Binder edits against a VapC family toxin

The target is a type II toxin-antitoxin system VapC family toxin from unclassified Limnothrix.

Target sequence: MNRPVLLDTGPLVAVMNRRDQFHSWAQQEMAMLQPPLLTCEAILVEAWFLLGRVPNGRSSLLRFLNQSELRIGIQFAQEKDRLLELMQRYSSVPMSVADACLVRLSEKFPTGVVLTLDSDFLVYRRFDREPIPTIMPPPC

Starting minibinder sequence: QEEEDLARFFRILAKFLGGEDMFLLFRSVLKRLRKYRRRSGGDDEEREEIEEMEEELEEAIRRLERALQ

Folding the sequences together gives this model.
Amino acid sequence: MNRPVLLDTGPLVAVMNRRDQFHSWAQQEMAMLQPPLLTCEAILVEAWFLLGRVPNGRSSLLRFLNQSELRIGIQFAQEKDRLLELMQRYSSVPMSVADACLVRLSEKFPTGVVLTLDSDFLVYRRFDREPIPTIMPPPC
Amino acid sequence: QEEEDLARFFRILAKFLGGEDMFLLFRSVLKRLRKYRRRSGGDDEEREEIEEMEEELEEAIRRLERALQ
């Protein structure tokens, strides 16, 4: 079984924006993805906002959603109380709803890896204690 | 075209979220934009664009708050 990839906003936006400093890295990582590929609604909202001023950015996002095997792996309404608790715990880092959802996804799919540009995932913990497995671009 | 895509996207979200949940999602996007500003260090154009998006989103949140009162 392939290792689940838990997709964060950063790589999704970077792959669709040629001017993003991580565009090439995101293209390479996204080209290697195999199912299961999971995300949440909050990440799609963030990407939609960030891509609004990228030429064809929102169209690219919609095309990706239609053509990829990306699935929603968490139900916001069912998880809301836990997500708000996580956001409160990490309020000083901080933590968006999308970040909290990825922590929950990592708990639901413990063999999974978070694909992210956000080094705050080095601070967040799953199961209240464990480091979260991540794929990030190298420092240089 | 963009207006139709945006309206469809929000209609889909609205089926699963109440007004209070939309408010939480929009406030969370502000936290994401602040993180993007940290990443954008030396690129003044990118920082300015992000600041404009923050202002637009803050106004959208205020409008949503008024609508929920």
């Amino acid at each position: 079984m392939n290792r689940p990839v838990l997709l964060d906003t950063g790589p999704l936006v970077a792959v669709m924006n040629r001017r993003d400093q991580f565009h090439s890295w995101a293209q390479q990582e996204m080209a290697m993805l195999q199912p299961p590929l999971l995300t949440c609604e909050a990440i799609l909202v963030e990407a939609w906002f960030l891509l609004g001023r990228v030429p064809n950015g929102r169209s690219s996002l919609l095309r990706f959603l239609n053509q990829s095997e990306l699935r929603i792996g968490i139900q916001f309404a069912q998880e809301k109380d836990r997500l708000l608790e996580l956001m409160q715990r990490y309020s000083s880092v901080p933590m968006s709803v999308a970040d909290a959802c990825l922590v929950r996804l990592s708990e639901k799919f413990p063999t999974g890896v978070v694909l992210t540009l956000d080094s705050d995932f080095l601070v967040y913990r799953r199961f209240d204690r464990e480091p979260i497995p991540t794929i990030m671009p190298p420092p240089c | 075209q963009e207006e139709e895509d945006l309206a469809r996207f929000f209609r889909i979200l609205a089926k699963f979220l109440g007004g209070e949940d939309m408010f939480l999602l929009f406030r969370s996007v502000l936290k994401r934009l602040r993180k993007y500003r940290r990443r954008s260090g030396g690129d003044d154009e990118e920082r300015e664009e992000i600041e404009e998006m923050e202002e637009e989103l803050e106004e959208a949140i205020r409008r949503l708050e008024r609508a929920l009162q």

All structures and binding effects described here come from computation, not from experiment.

The first round applies F9Y and I50L to the starting design, the initial reference. Predicted binding is essentially unchanged, and neither edit is kept. In the binder's first helix, Phe9 rests against target Leu44, Val45 and Trp48, whereas the more polar tyrosine only grazes Leu44 and Leu65. New hydrogen bonds from binder Ser28 may compensate. Position 50 stays clear of the target.

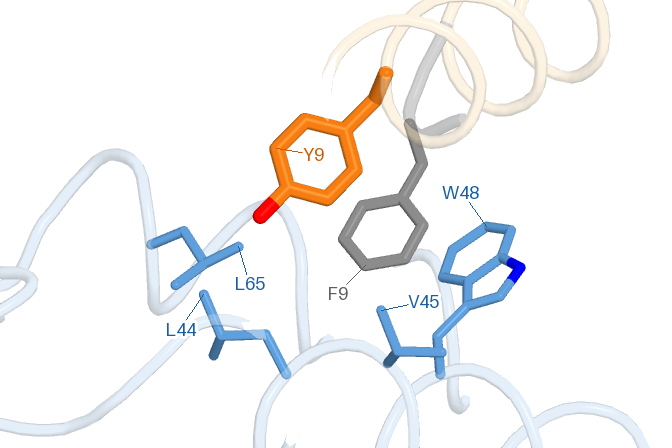
F9Y beside target Leu44, Val45, Trp48 and Leu65, with the old side chain gray, the new orange and the target's residues blue. Only one of the repeated predictions is pictured each time, with dashes for its possible hydrogen bonds; the description keeps to bonds found in a majority of the models.

Round 2 combines L25R and S28G in the second helix, and the predicted effect is negative. Binder Leu25 normally lies against target Ala42 and Val97, while Ser28 hydrogen-bonds to the Val97 backbone. The variant cannot be placed reliably, but arginine would bring charge into a nonpolar patch, and glycine would remove the hydroxyl and loosen the helix.

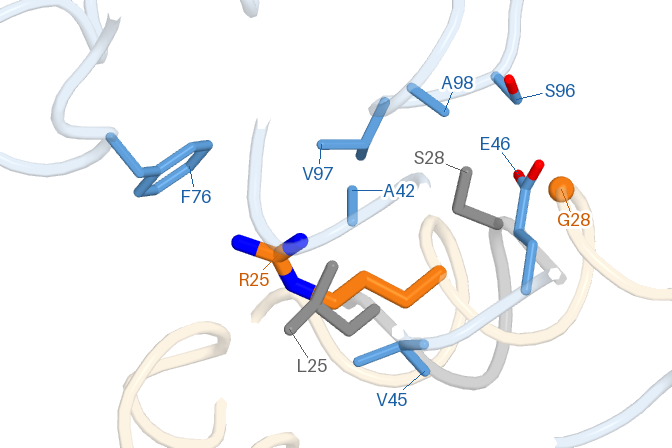
L25R and S28G near target Ala42 and Val97.

R32H and R38K, in round 3, are predicted to weaken binding. Binder Arg32 forms salt bridges with target Glu46, Asp99 and Asp118, and binder Arg38 with Asp120. Both replacements are shorter, but with the variant's position uncertain, the cause remains open.

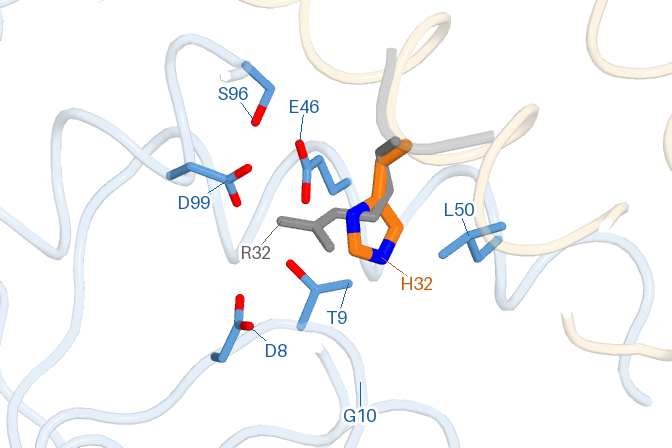
R32H near target Glu46, Ser96 and Asp99.

With F26L and K35D, the round 4 design is less likely to bind, by the model, and has no dependable pose. Binder Phe26 had contacted target Phe49, and Lys35 had paired with target Asp99, Asp118 and Asp120. An aspartate would plausibly be repelled by that cluster, although the lost aromatic ring could also matter.

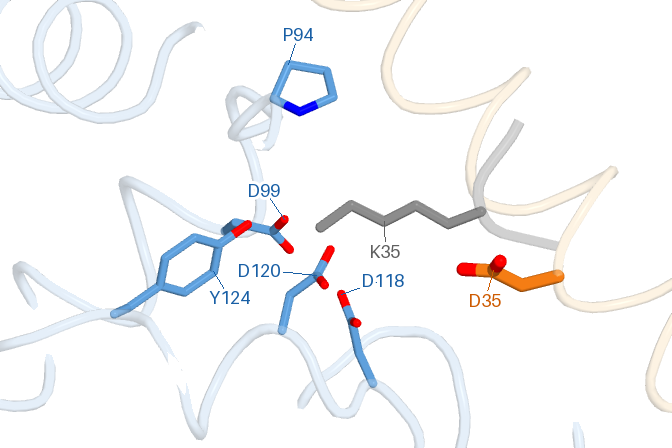
K35D near target Asp99, Asp118 and Asp120.

Round 5 tests L17F and R32L, with a negative predicted effect and an unresolved pose. Binder Leu17 touches target Phe76 from a loop, where a ring might crowd it. Leucine at position 32 would present a purely nonpolar side chain to the target's acidic residues.

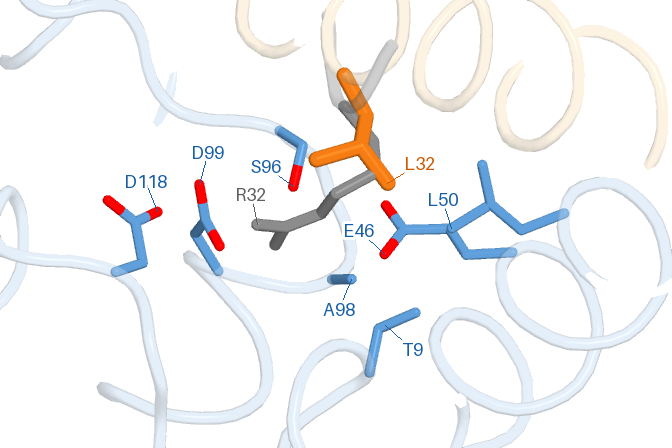
R32L near target Glu46, Asp99 and Asp118.

In round 6, F16Y and R32Q are predicted to strengthen binding, and this design becomes the reference. Binder Phe16 only brushed target Ala77, whereas Tyr16 meets Glu41 and Ile72. Gln32 gives up the arginine's salt bridges and settles against target Ser96. Those bridges therefore appear dispensable, though the gain cannot be assigned to either edit alone.

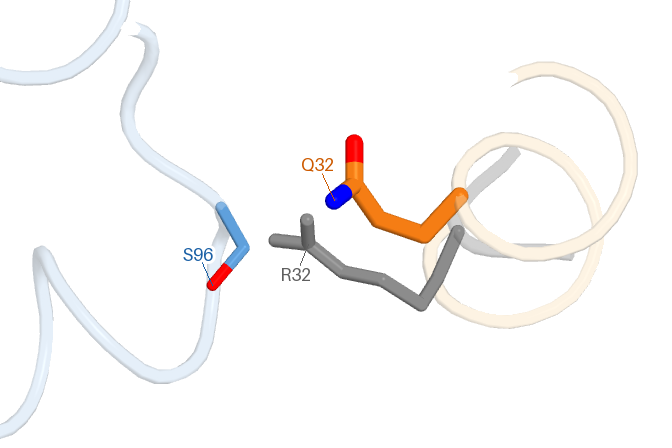
R32Q beside target Ser96, with the old binder laid onto the new pose.

L13E and E49Q follow in round 7, and the pair is predicted to weaken binding. The reference sets binder Leu13 against target Val45, and binder Glu49, in the third helix, against Arg53. No clear pose emerges, but the edits would put charge on a hydrophobic surface and remove an acid beside an arginine.

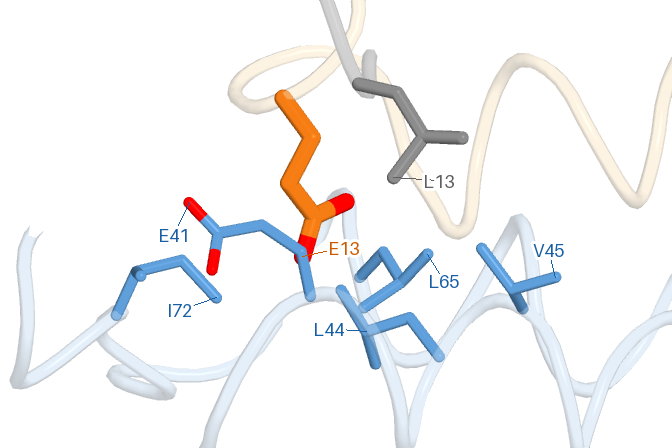
L13E near target Glu41 and Val45, with the variant laid onto the earlier pose.

Round 8 introduces L13Y, M53E and L57Y. The predicted effect is strongly negative, and the pose is uncertain. Binder Leu13 had contacted target Val45, Met53 had contacted Leu50 and Arg53, and Leu57 had contacted Phe49. Two bulky tyrosines and a carboxylate may fit this largely nonpolar surface poorly.

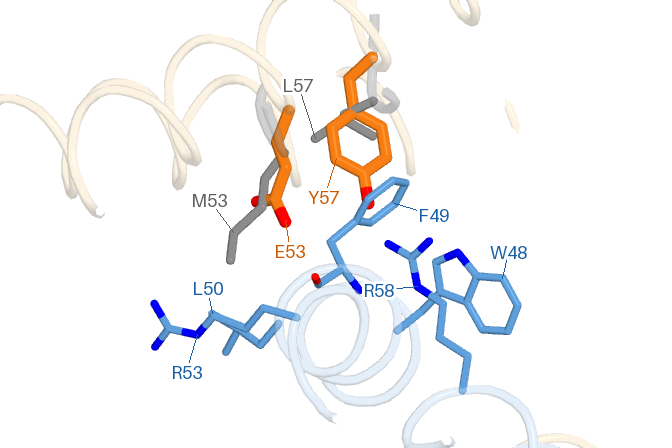
M53E and L57Y near target Phe49, Leu50 and Arg53, with the variant laid onto the earlier pose.

Carrying Q32E and E56Y, the round 9 design is far less likely to bind, by the model, which cannot place it reliably. Binder Gln32, beside target Ser96, would become an acid near target Glu46. Binder Glu56, which touches target Phe49, would lose its salt bridge to Arg58. Either change could be costly.

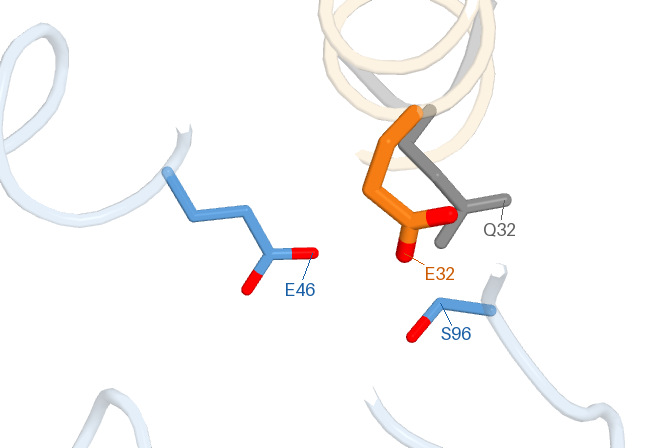
Q32E near target Glu46 and Ser96, with the variant laid onto the earlier pose.

F26H and L57I, in round 10, are predicted to weaken binding sharply. Binder Phe26 and Leu57 both contact target Phe49, and Phe26 also reaches Val45. The new pose is unclear, but a polar ring and a differently branched side chain may disturb this shared hydrophobic cluster.

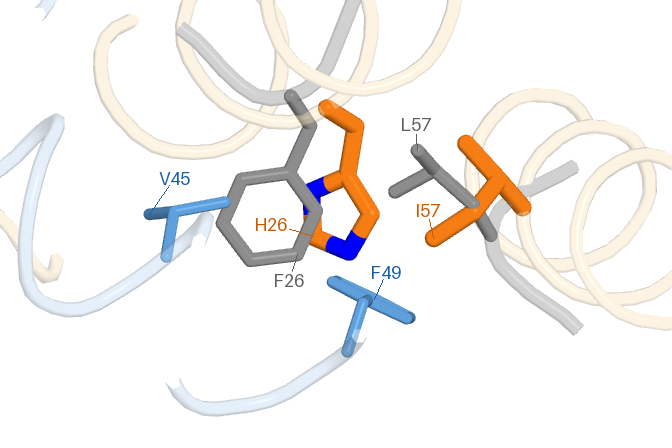
F26H and L57I near target Val45 and Phe49, with the variant laid onto the earlier pose.

Round 11 brings together L6F, Y16H and L24F. The predicted effect is positive, and all three enter the reference. Binder Phe6 retains the contact with target Trp48, while His16 keeps Ile72 but leaves Glu41. Binder Leu24 only skimmed target Phe76 and Lys80, whereas Phe24 lies against Phe76 and Leu84. Fuller coverage by the larger ring is a plausible, though unisolated, contributor.

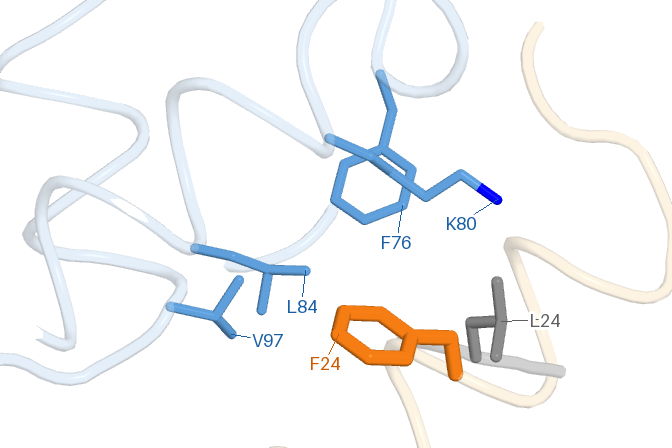
L24F among target Phe76, Lys80, Leu84 and Val97.

For D21A and R39N in round 12, the predicted effect is negative. Binder Ala21 still touches target Phe76 but cannot form the aspartate's salt bridge to Lys80. Binder position 39 has no lasting contact before or after, making the lost charge pair the likelier cause.

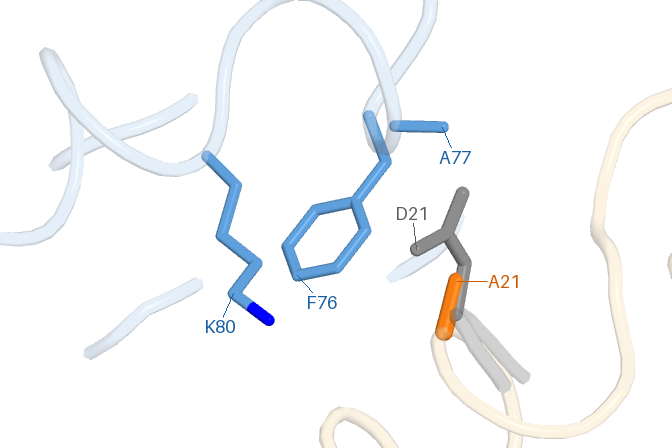
D21A beside target Phe76, Ala77 and Lys80.

In round 13, D5L and M53A are predicted to strengthen binding greatly, and the design becomes the reference. Binder Asp5 touched target Leu62, while Leu5 covers both Leu62 and Trp48, a better chemical match for these nonpolar residues. Binder Ala53 keeps target Leu50 and exchanges Arg53 for Phe49, perhaps letting the third helix sit closer. Elsewhere, binder Glu2 gains a salt bridge to target Arg58, and His16 meets Gln75. The two edits are not tested separately.

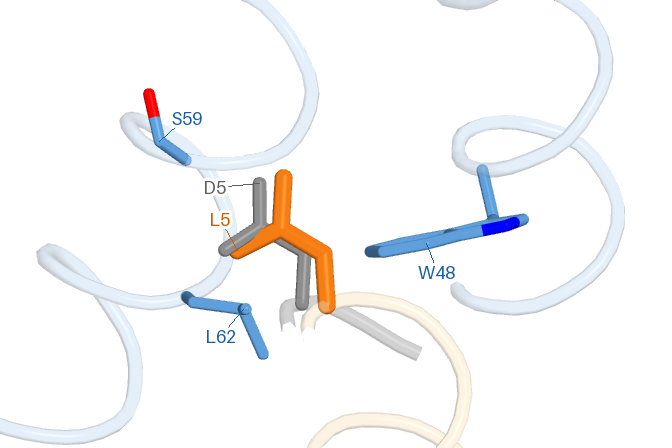
D5L beside target Trp48, Ser59 and Leu62.

Round 14 makes R8E and E49D, which leave predicted binding about level and are not adopted. Binder Glu8 keeps the arginine's contact with target Leu62 and adds a hydrogen bond to Asn66. Binder Asp49 preserves the salt bridge to target Arg53, suggesting that either acid serves.

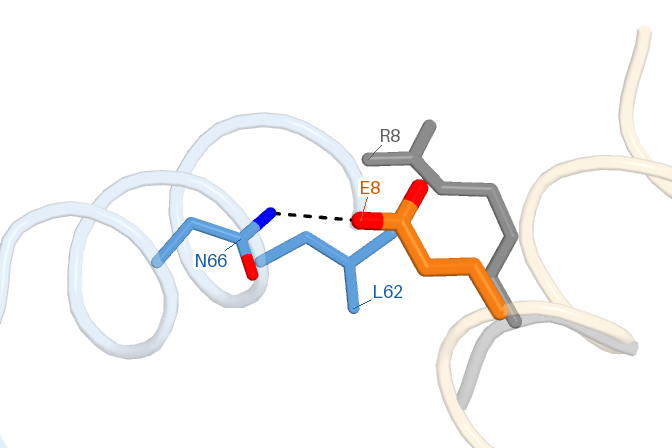
R8E beside target Leu62 and Asn66.

With F6E and R39M, round 15 is about as likely to bind as the reference, by the model, so the reference stands. Binder Glu6 still touches target Trp48, and Met39 loses only a marginal contact with Asp120. A ring at position 6 thus seems optional, although contacts gained by binder Leu13, Phe26 and Lys35 may mask a cost.

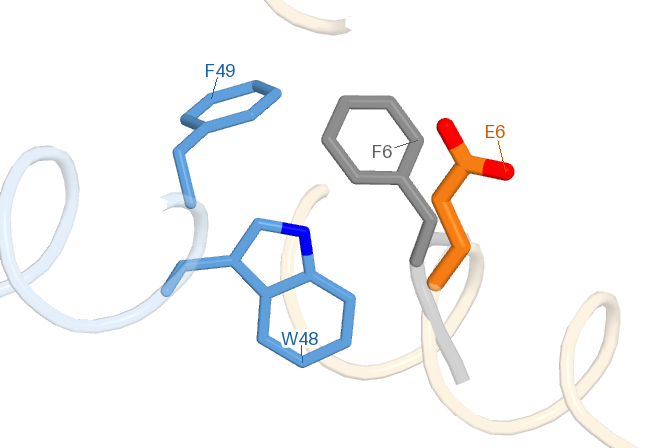
F6E beside target Trp48 and Phe49.

D21H and E56D, in round 16, are predicted to weaken binding. Binder His21 touches target Phe76 and Ala77 but lacks the salt bridge to Lys80, whereas Asp56 maintains both the Phe49 contact and the bridge to Arg58. As with alanine, losing the acid at position 21 is the probable cause.

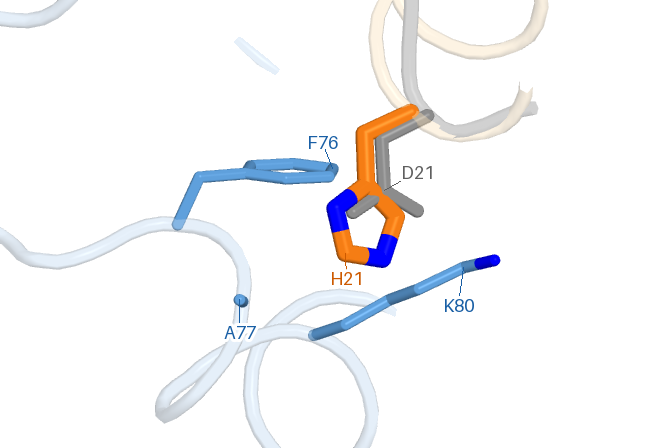
D21H beside target Phe76, Ala77 and Lys80.

Round 17 pairs L25I with E56D, and the predicted effect is neutral, leaving the reference in place. Binder Ile25 keeps target Ala42 and Phe76 and adds Val45, while Asp56 again holds its contacts. This tolerance further implicates D21H in the preceding loss.

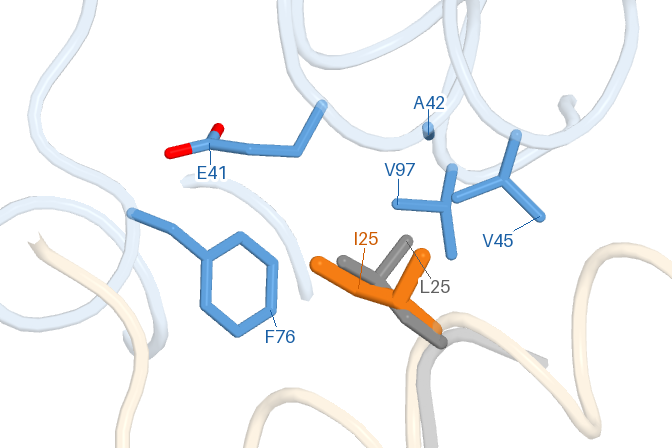
L25I among target Ala42, Val45 and Phe76.

For E2Q and H16M in round 18, the predicted effect is strongly negative, with no trustworthy pose. Glutamine cannot reproduce the salt bridge from binder Glu2 to target Arg58, and methionine replaces the His16 ring that rested against target Gln75. Their separate costs are unknown.

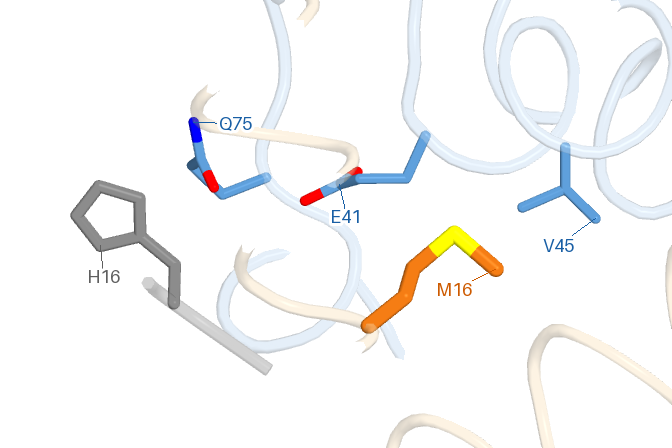
H16M near target Glu41, Val45 and Gln75, with the variant laid onto the earlier pose.

The best design overall is that of round 13, which carries D5L, L6F, F16H, L24F, R32Q and M53A. It has a confidently modelled interface and is far more likely to bind than the starting design, by the model.

Final sequence: QEEELFARFFRILAKHLGGEDMFFLFRSVLKQLRKYRRRSGGDDEEREEIEEAEEELEEAIRRLERALQ

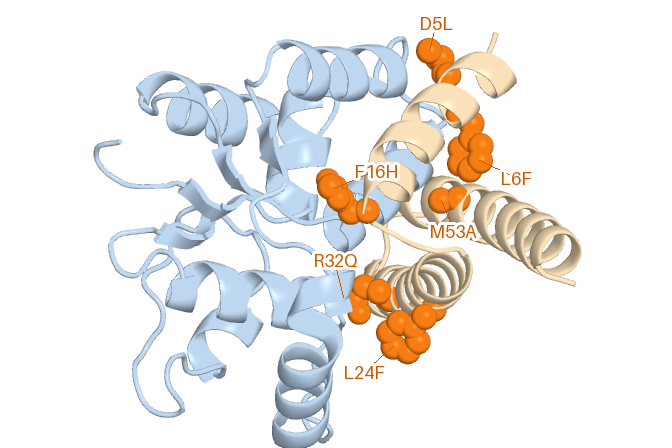
The final complex, with the target pale blue, the binder pale orange and side chains that differ from the start as orange spheres.

For this target, the predictions favor broad nonpolar coverage. Binder Leu5 and Phe9 cover target Trp48 and Leu62, Phe24 and an aliphatic residue at position 25 cover Phe76, and Phe26 and Val29 meet Val45. A small Ala53 joins Leu57 against target Phe49. Around this core, the favored designs keep acids at binder positions 2 and 56 for target Arg58, at 49 for Arg53 and, with the clearest support, at 21 for Lys80. They also have a ring at position 16 and a neutral, polar glutamine at 32, while positions 6, 8 and 39 appear tolerant.

Although the evidence comes from combined edits, the predictions argue against charge at binder positions 13, 25 and 53, tyrosine at 13 and 57, replacing Phe26, and acids at 32 or 35, which face the target's own acidic residues.